# Fitting a minibinder to a plasmid stabilization protein

How do you cover an oily surface with charges along its edges? This site on a bacterial plasmid stabilization protein mixes leucines and aromatic rings with aspartates, glutamines and an arginine. A binder has to shelter the first group from water while accommodating the second.

The target: MEIFQTADFTKQLRKFPKDSLRLYMVQEKRFRENLRDPRLHMKKLQGLDGVYSFRVTRLYRVLFYFQSSDAVVFFAIGHRKDVYR

The starting design, a 71-residue minibinder: MNFFDFSPEVQREIRRLLREIQRAADSGDIEKARRAKRKLREVLKKNGAGFVAILPFIPLSLFRILLRVAQ

The predicted pose of the binder on its target:
Amino acid sequence: MEIFQTADFTKQLRKFPKDSLRLYMVQEKRFRENLRDPRLHMKKLQGLDGVYSFRVTRLYRVLFYFQSSDAVVFFAIGHRKDVYR
Amino acid sequence: MNFFDFSPEVQREIRRLLREIQRAADSGDIEKARRAKRKLREVLKKNGAGFVAILPFIPLSLFRILLRVAQ
Repeated sequence: MEIFQTADFTKQLRKFPKDSLRLYMVQEKRFRENLRDPRLHMKKLQGLDGVYSFRVTRLYRVLFYFQSSDAVVFFAIGHRKDVYR
Repeated sequence: MNFFDFSPEVQREIRRLLREIQRAADSGDIEKARRAKRKLREVLKKNGAGFVAILPFIPLSLFRILLRVAQ
């Protein structure tokens, strides 16, 4: 699985708390190895067809969409309160 | 497909609906925002697309409004 990151995503990632960034790196590796890994807690977002999320911490999610069957685009990081209202 | 693949008329309609969603959300009129989002989804579907086609071309603040306005 190829992972592409938008410029906005990388900006958000740089502002991410350092402990959360470490957990992001663990989850990115899990995603790259098997996007069906249950530890990702992947969800399809209601209301925005084609957008998915995976968990980084209890509070933070990465939002992504499929560019192709073998490629995804990470475009946002958000607090679950802002993602799942 | 991306936003620039749409005809100029469709691009104008998408922009109009995005502005309507933003204004309705800013005024707290959630039902109006929801109706405008449904119209936006319909315009995208009619042109062979979904929300993914416009995500790279809208500001994150507007994207967050689209998330908050369910359905």

All structures and binding changes here come from a computer model's assessment of each variant's interface, not from measurement. Each variant is built on and compared with the current lead, initially the starting design. Mutations are always in the binder.

## Helix 3 and its flanking loops

In the model, does F51->N + F63->I + R64->F tighten or loosen the complex?

Result: It loosens the predicted complex greatly. In the lead, loop residue F51 rests on target L48, while on helix 3, F63 lies against target L48, L63 and F75 and R64 hydrogen-bonds to target Q12. The variant cannot be placed reliably, so its contacts are unknown. Removing both rings from target L48 may cost nonpolar cover, but no mutation can be singled out.

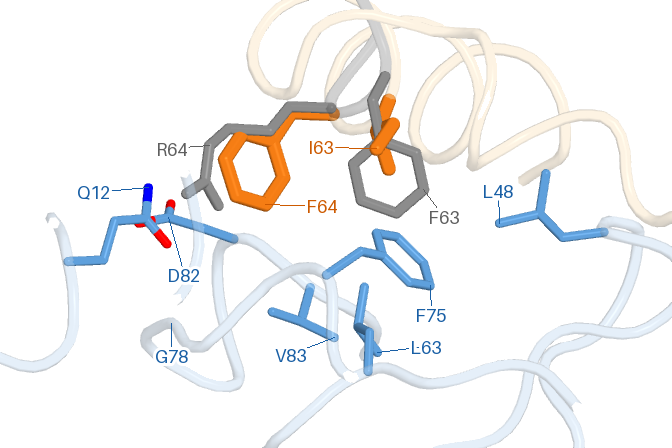
F63->I and R64->F near target Q12, L48, L63 and F75, with old side chains gray, new ones orange and target residues blue. Only one of the repeated predictions is pictured each time, with dashes for its possible hydrogen bonds; only those that persist from model to model count as bonds in the text.

If you tried F51->T + V52->W + F63->I + L67->E, what would you anticipate for binding?

Result: A steep predicted decline. The lead's loop residue V52 meets target G50 and Y65, and its L67, on helix 3, meets target L45 and L48. No dependable arrangement emerges for the variant. A charge among leucines, a bulky tryptophan and the lost rings could each contribute.

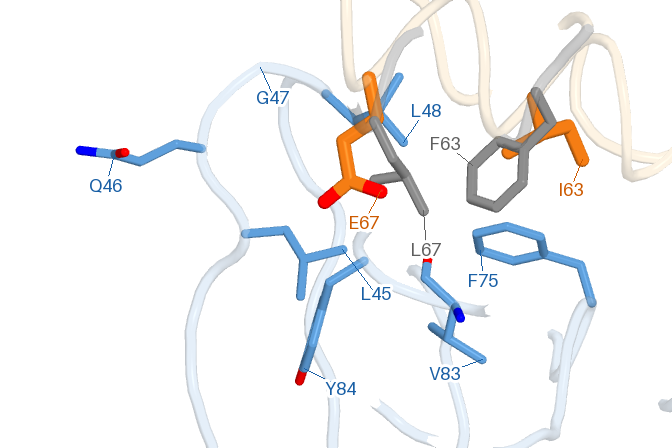
L67->E and F63->I, shown with target L45, L48 and F75.

What does L55->F + L67->A + Q71->V do to the interaction?

Result: It loosens the modelled interaction sharply. In the lead, loop residue L55 touches target F75, and the terminal Q71 grazes target Q46 and G47. Alanine at 67 may be too short to reach the target's leucines, though the variant's placement is too uncertain to tell.

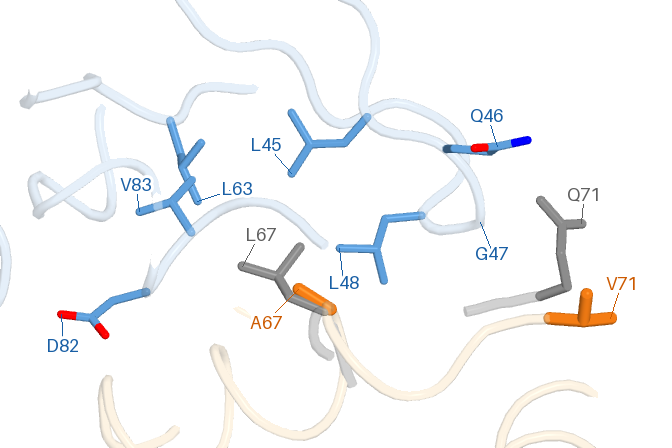
L67->A and Q71->V beside target L45, Q46, G47 and L48.

Does L55->H + P56->Y + L60->F + L67->F make the modelled complex tighter or looser?

Result: Much looser. The lead's loop residue P56 skims target Y65, and L60 on helix 3 lies against target D8. Every replacement brings a flat, rigid aromatic ring, which might not fit where leucine or proline does. Without a trustworthy structure, that remains a guess.

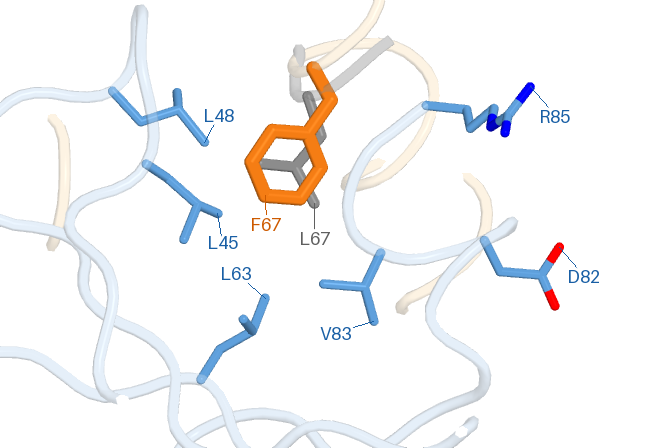
L67->F with target L45, L48, L63 and V83.

What would you expect for binding from R68->P alone?

Result: A large predicted drop. The binder's R68 only brushes target D82, so that contact hardly explains why the model can no longer settle on a complex. Proline lacks the backbone hydrogen that helices use for bonding, and at this spot it may distort the end of helix 3.

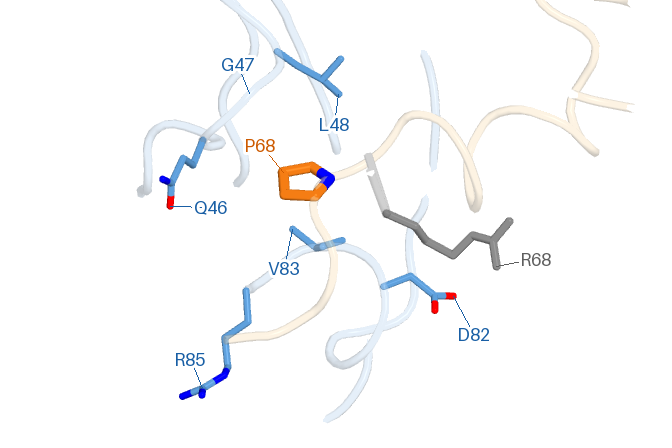
R68->P near target D82, V83 and R85.

What does R64->P, one helical turn earlier, do to the interaction?

Result: Nothing notable; the predicted interaction holds. Binder position 64 trades its hydrogen bond to target Q12 for packing against target D82, and the binder's F63 loses touch with target L63. The hydrogen bond appears dispensable, and proline's cost seems to depend on where it sits. The starting design remains the current lead.

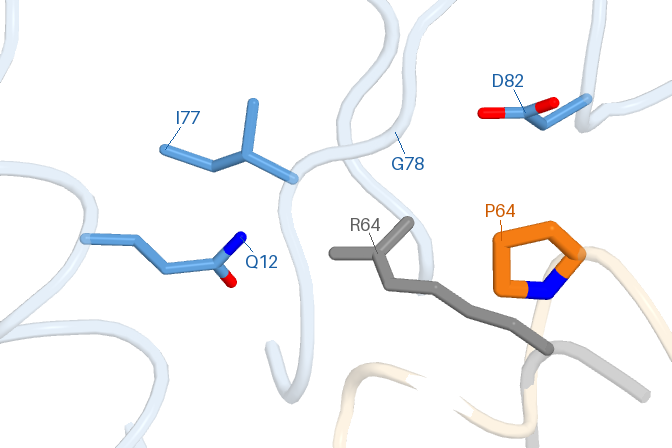
R64->P with target Q12, I77, G78 and D82.

## The loop between helices 2 and 3

In the model, does F51->Y + V52->S + P59->K + L66->A tighten or loosen the complex?

Result: The predicted complex is far looser. The lead's P59, in the loop, makes no lasting target contact, and its L66, on helix 3, just grazes target L48. New hydroxyls at 51 and 52 may sit poorly against target L48 and Y65, but there is no reliable geometry to check.

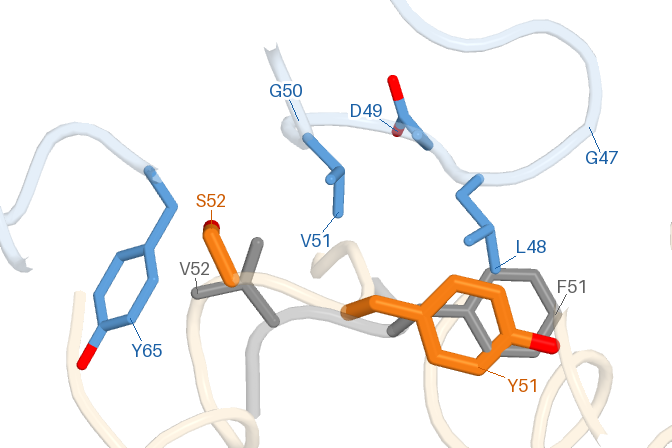
F51->Y and V52->S beside target L48, G50 and Y65.

How would you expect binding to respond to K45->R + L55->A + P59->S + F63->I?

Result: Essentially no predicted change, so the lead stays. Binder positions 45, on helix 2, and 59 make no consistent contact before or after. The smaller A55 and I63 still reach target F75, although I63 gives up target L48 and L63. The binder's P56 now settles against target Y65, perhaps compensating.

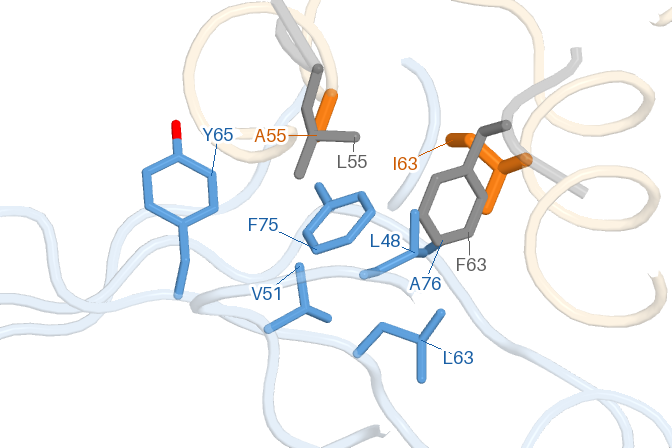
F63->I and L55->A with target L48, L63, Y65 and F75.

## Helix 3 against the target's strands

What does R64->F by itself do to the interaction?

Result: It tightens the predicted interaction greatly, and this variant becomes the current lead. Arginine's hydrogen bond to target Q12 gives way to a ring lying against target strand residues L63 and G78, along with target D82. Glycine has no side chain, so it plausibly leaves room for a flat, nonpolar group. The same mutation was in the first variant, where its companions masked the benefit.

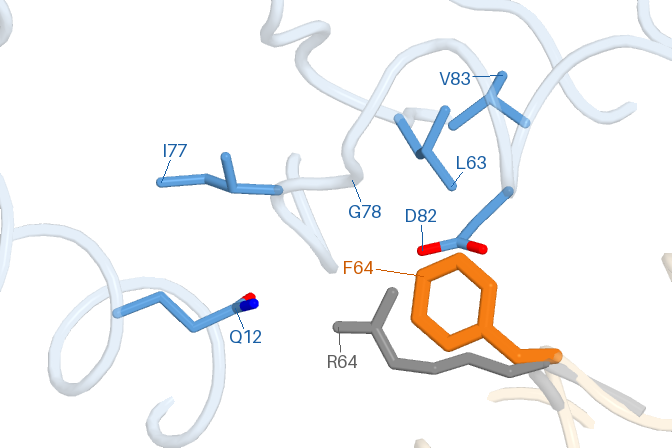
R64->F among target Q12, L63, G78 and D82.

Does K37->T + F64->E + L67->V tighten or loosen the modelled complex?

Result: It loosens it severely in the model. Glutamate replaces the ring's packing with a negative charge near target D82, where repulsion is likely. On helix 2, T37 loses lysine's hydrogen bond to the backbone of target G47, while V67 keeps leucine's contacts with target L45, L48 and V83. The binder's L55 also leaves target Y65, and its L60 shifts from target D8 to Q12, so charge may be only part of the cause.

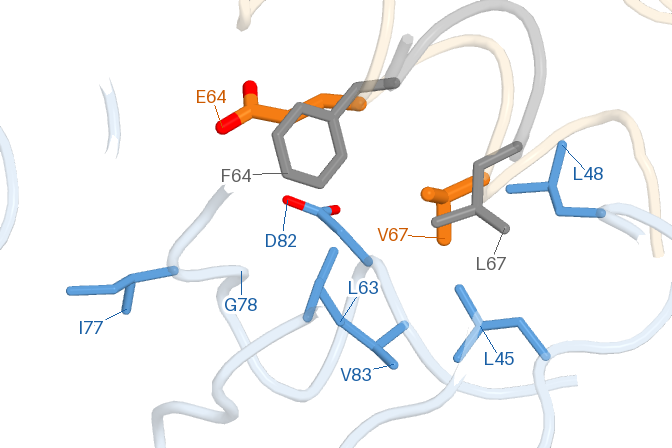
L67->V and F64->E near target L45, L48, D82 and V83.

If you tried L60->M + L66->S + Q71->K, what outcome would you anticipate?

Result: A major decline in predicted binding. In the current lead, L60 contacts target D8 and A76, L66 contacts target L48, and Q71 has no regular partner. The variant's position on the target is unresolved. Serine may give up useful nonpolar surface, and flexible methionine may fit less snugly than leucine.

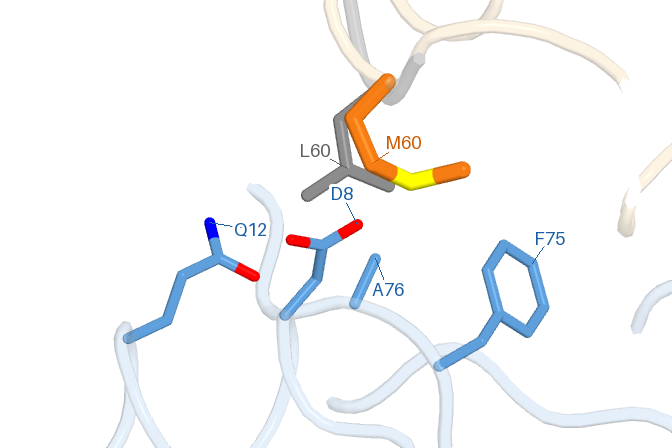
L60->M with target D8, Q12, F75 and A76.

What happens to the interaction with F64->Y?

Result: The computed interaction is about the same, and the lead keeps F64. Tyrosine stays against target D82 but loses target L63 and G78, while the binder's R41 drops a hydrogen bond to the backbone of target G47. The added hydroxyl seems tolerated, though the contacts don't explain why these losses cost so little.

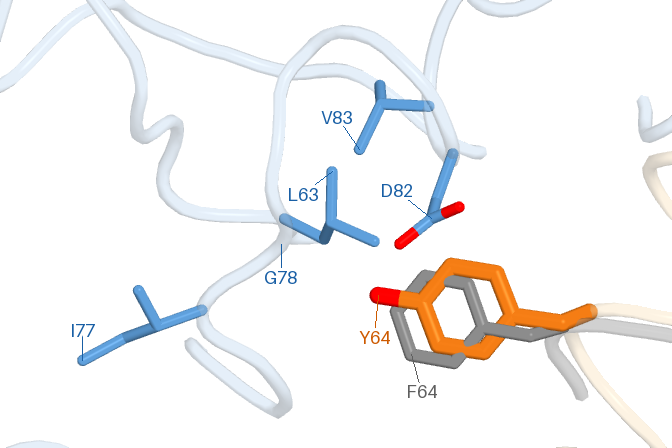
F64->Y beside target L63, G78 and D82.

## Around the target's glycine-rich loop

In the model, does F51->W + P56->A + Q71->N tighten or loosen the complex?

Result: It tightens the predicted complex, and all three mutations join the current lead. W51 keeps the contact with target L48 and extends to target D49. A56 skims target Y65 as proline did, N71 now brushes target G47, and the binder's R41 loses its hydrogen bond to that glycine. Tryptophan's broader face is a plausible contributor, but it is not tested alone.

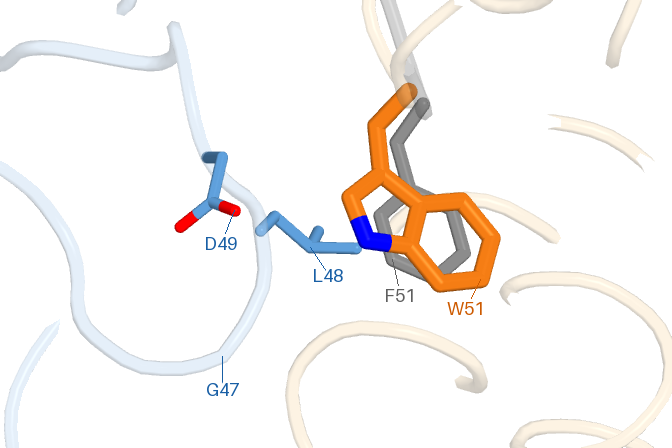
F51->W with target G47, L48 and D49.

What would you anticipate from V52->P + F63->V + R68->A + A70->P?

Result: An improvement in predicted binding, and all four are carried forward. P52 keeps target Y65 but leaves target G50. V63 retains target F75 while giving up target L48, V51 and L63. A68 rests against target R85 where there was a backbone hydrogen bond, and position 70, past helix 3, still has no stable partner.

Elsewhere in the binder, L60 gains target Q12 and N71 hydrogen-bonds to the backbone of target Q46, while L66 loses target L48 and L67 loses target L45. These mixed changes don't clearly explain the gain. The prolines might help by stiffening their loops.

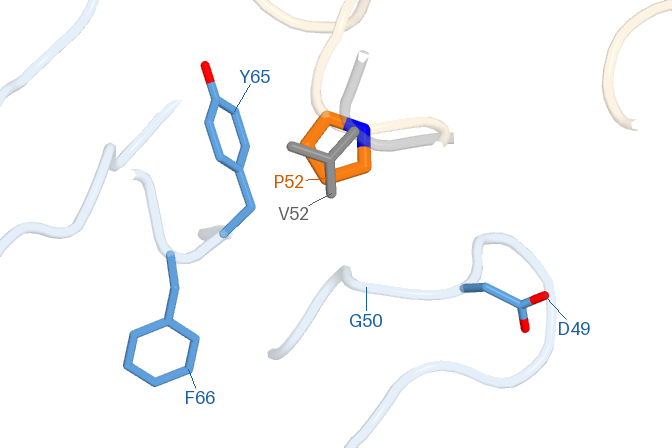
V52->P near target D49, G50 and Y65.

What does W51->I + P52->F + L60->Y + V63->Y do to the interaction?

Result: It loosens the predicted interaction drastically, and the lead is kept. The model finds no convincing fit. Isoleucine removes the broad ring over target L48 and D49, and the other mutations add bulk where the lead meets target Y65, A76 and F75. Crowding is possible, although binder position 63 held phenylalanine earlier.

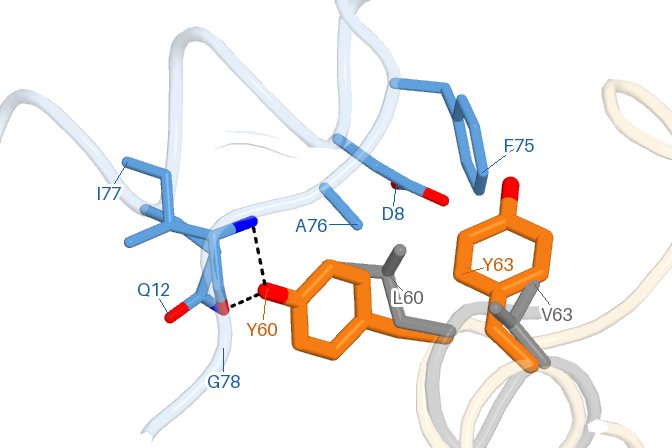
L60->Y and V63->Y with target D8, Q12, F75 and A76.

Does R41->G tighten or loosen the modelled complex?

Result: Neither; the prediction is about the same, and the lead keeps R41. Glycine removes a salt bridge from helix 2 to target D49, while the binder's L66 regains target L48. That packing may offset the loss, or the charge pair may add little because water competes for both partners.

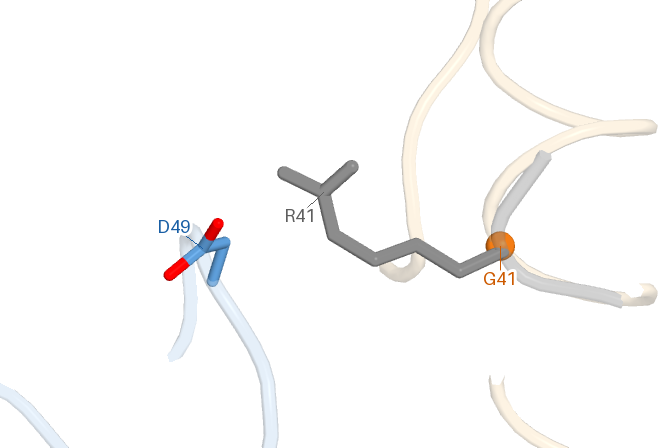
R41->G shown with target D49.

## What the target wants from a binder

The best design carries F51->W + V52->P + P56->A + F63->V + R64->F + R68->A + A70->P + Q71->N. Its interface is modelled with confidence, and it is predicted to bind far better than the start.

Its sequence: MNFFDFSPEVQREIRRLLREIQRAADSGDIEKARRAKRKLREVLKKNGAGWPAILAFIPLSLVFILLAVPN

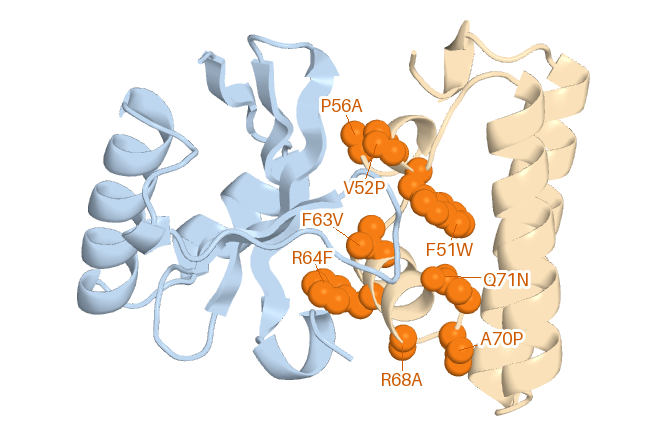
The whole final complex, with the target pale blue, the binder pale orange and side chains that differ from the start as orange spheres.

The predictions favor a largely nonpolar face on helix 3. The clearest evidence is at binder position 64, where phenylalanine covers target L63, A76, G78 and D82 in the final model. Tyrosine does about as well, while arginine and proline fall well short. Around it, leucine at 60 meets target D8, Q12 and A76, leucine at 67 meets target L48, and alanine at 68 meets target R85. Binder position 63 can reach target F75 with a nonpolar side chain as small as valine.

In the binder's loop, the favored combination has a broad ring at 51 over target L48 and D49, proline at 52 against target Y65, and leucine at 55 against target Y65 and F75. Polar contacts from the binder's K37, R41 and N71 engage the target's loop, though the R41 salt bridge appears optional.

The predictions argue against proline at binder position 68. Less certainly, because these mutations came in groups, they also discourage a negative charge near target D82, small polar residues at binder positions 51 and 52, aromatic rings at 60, and replacing the leucine at 67.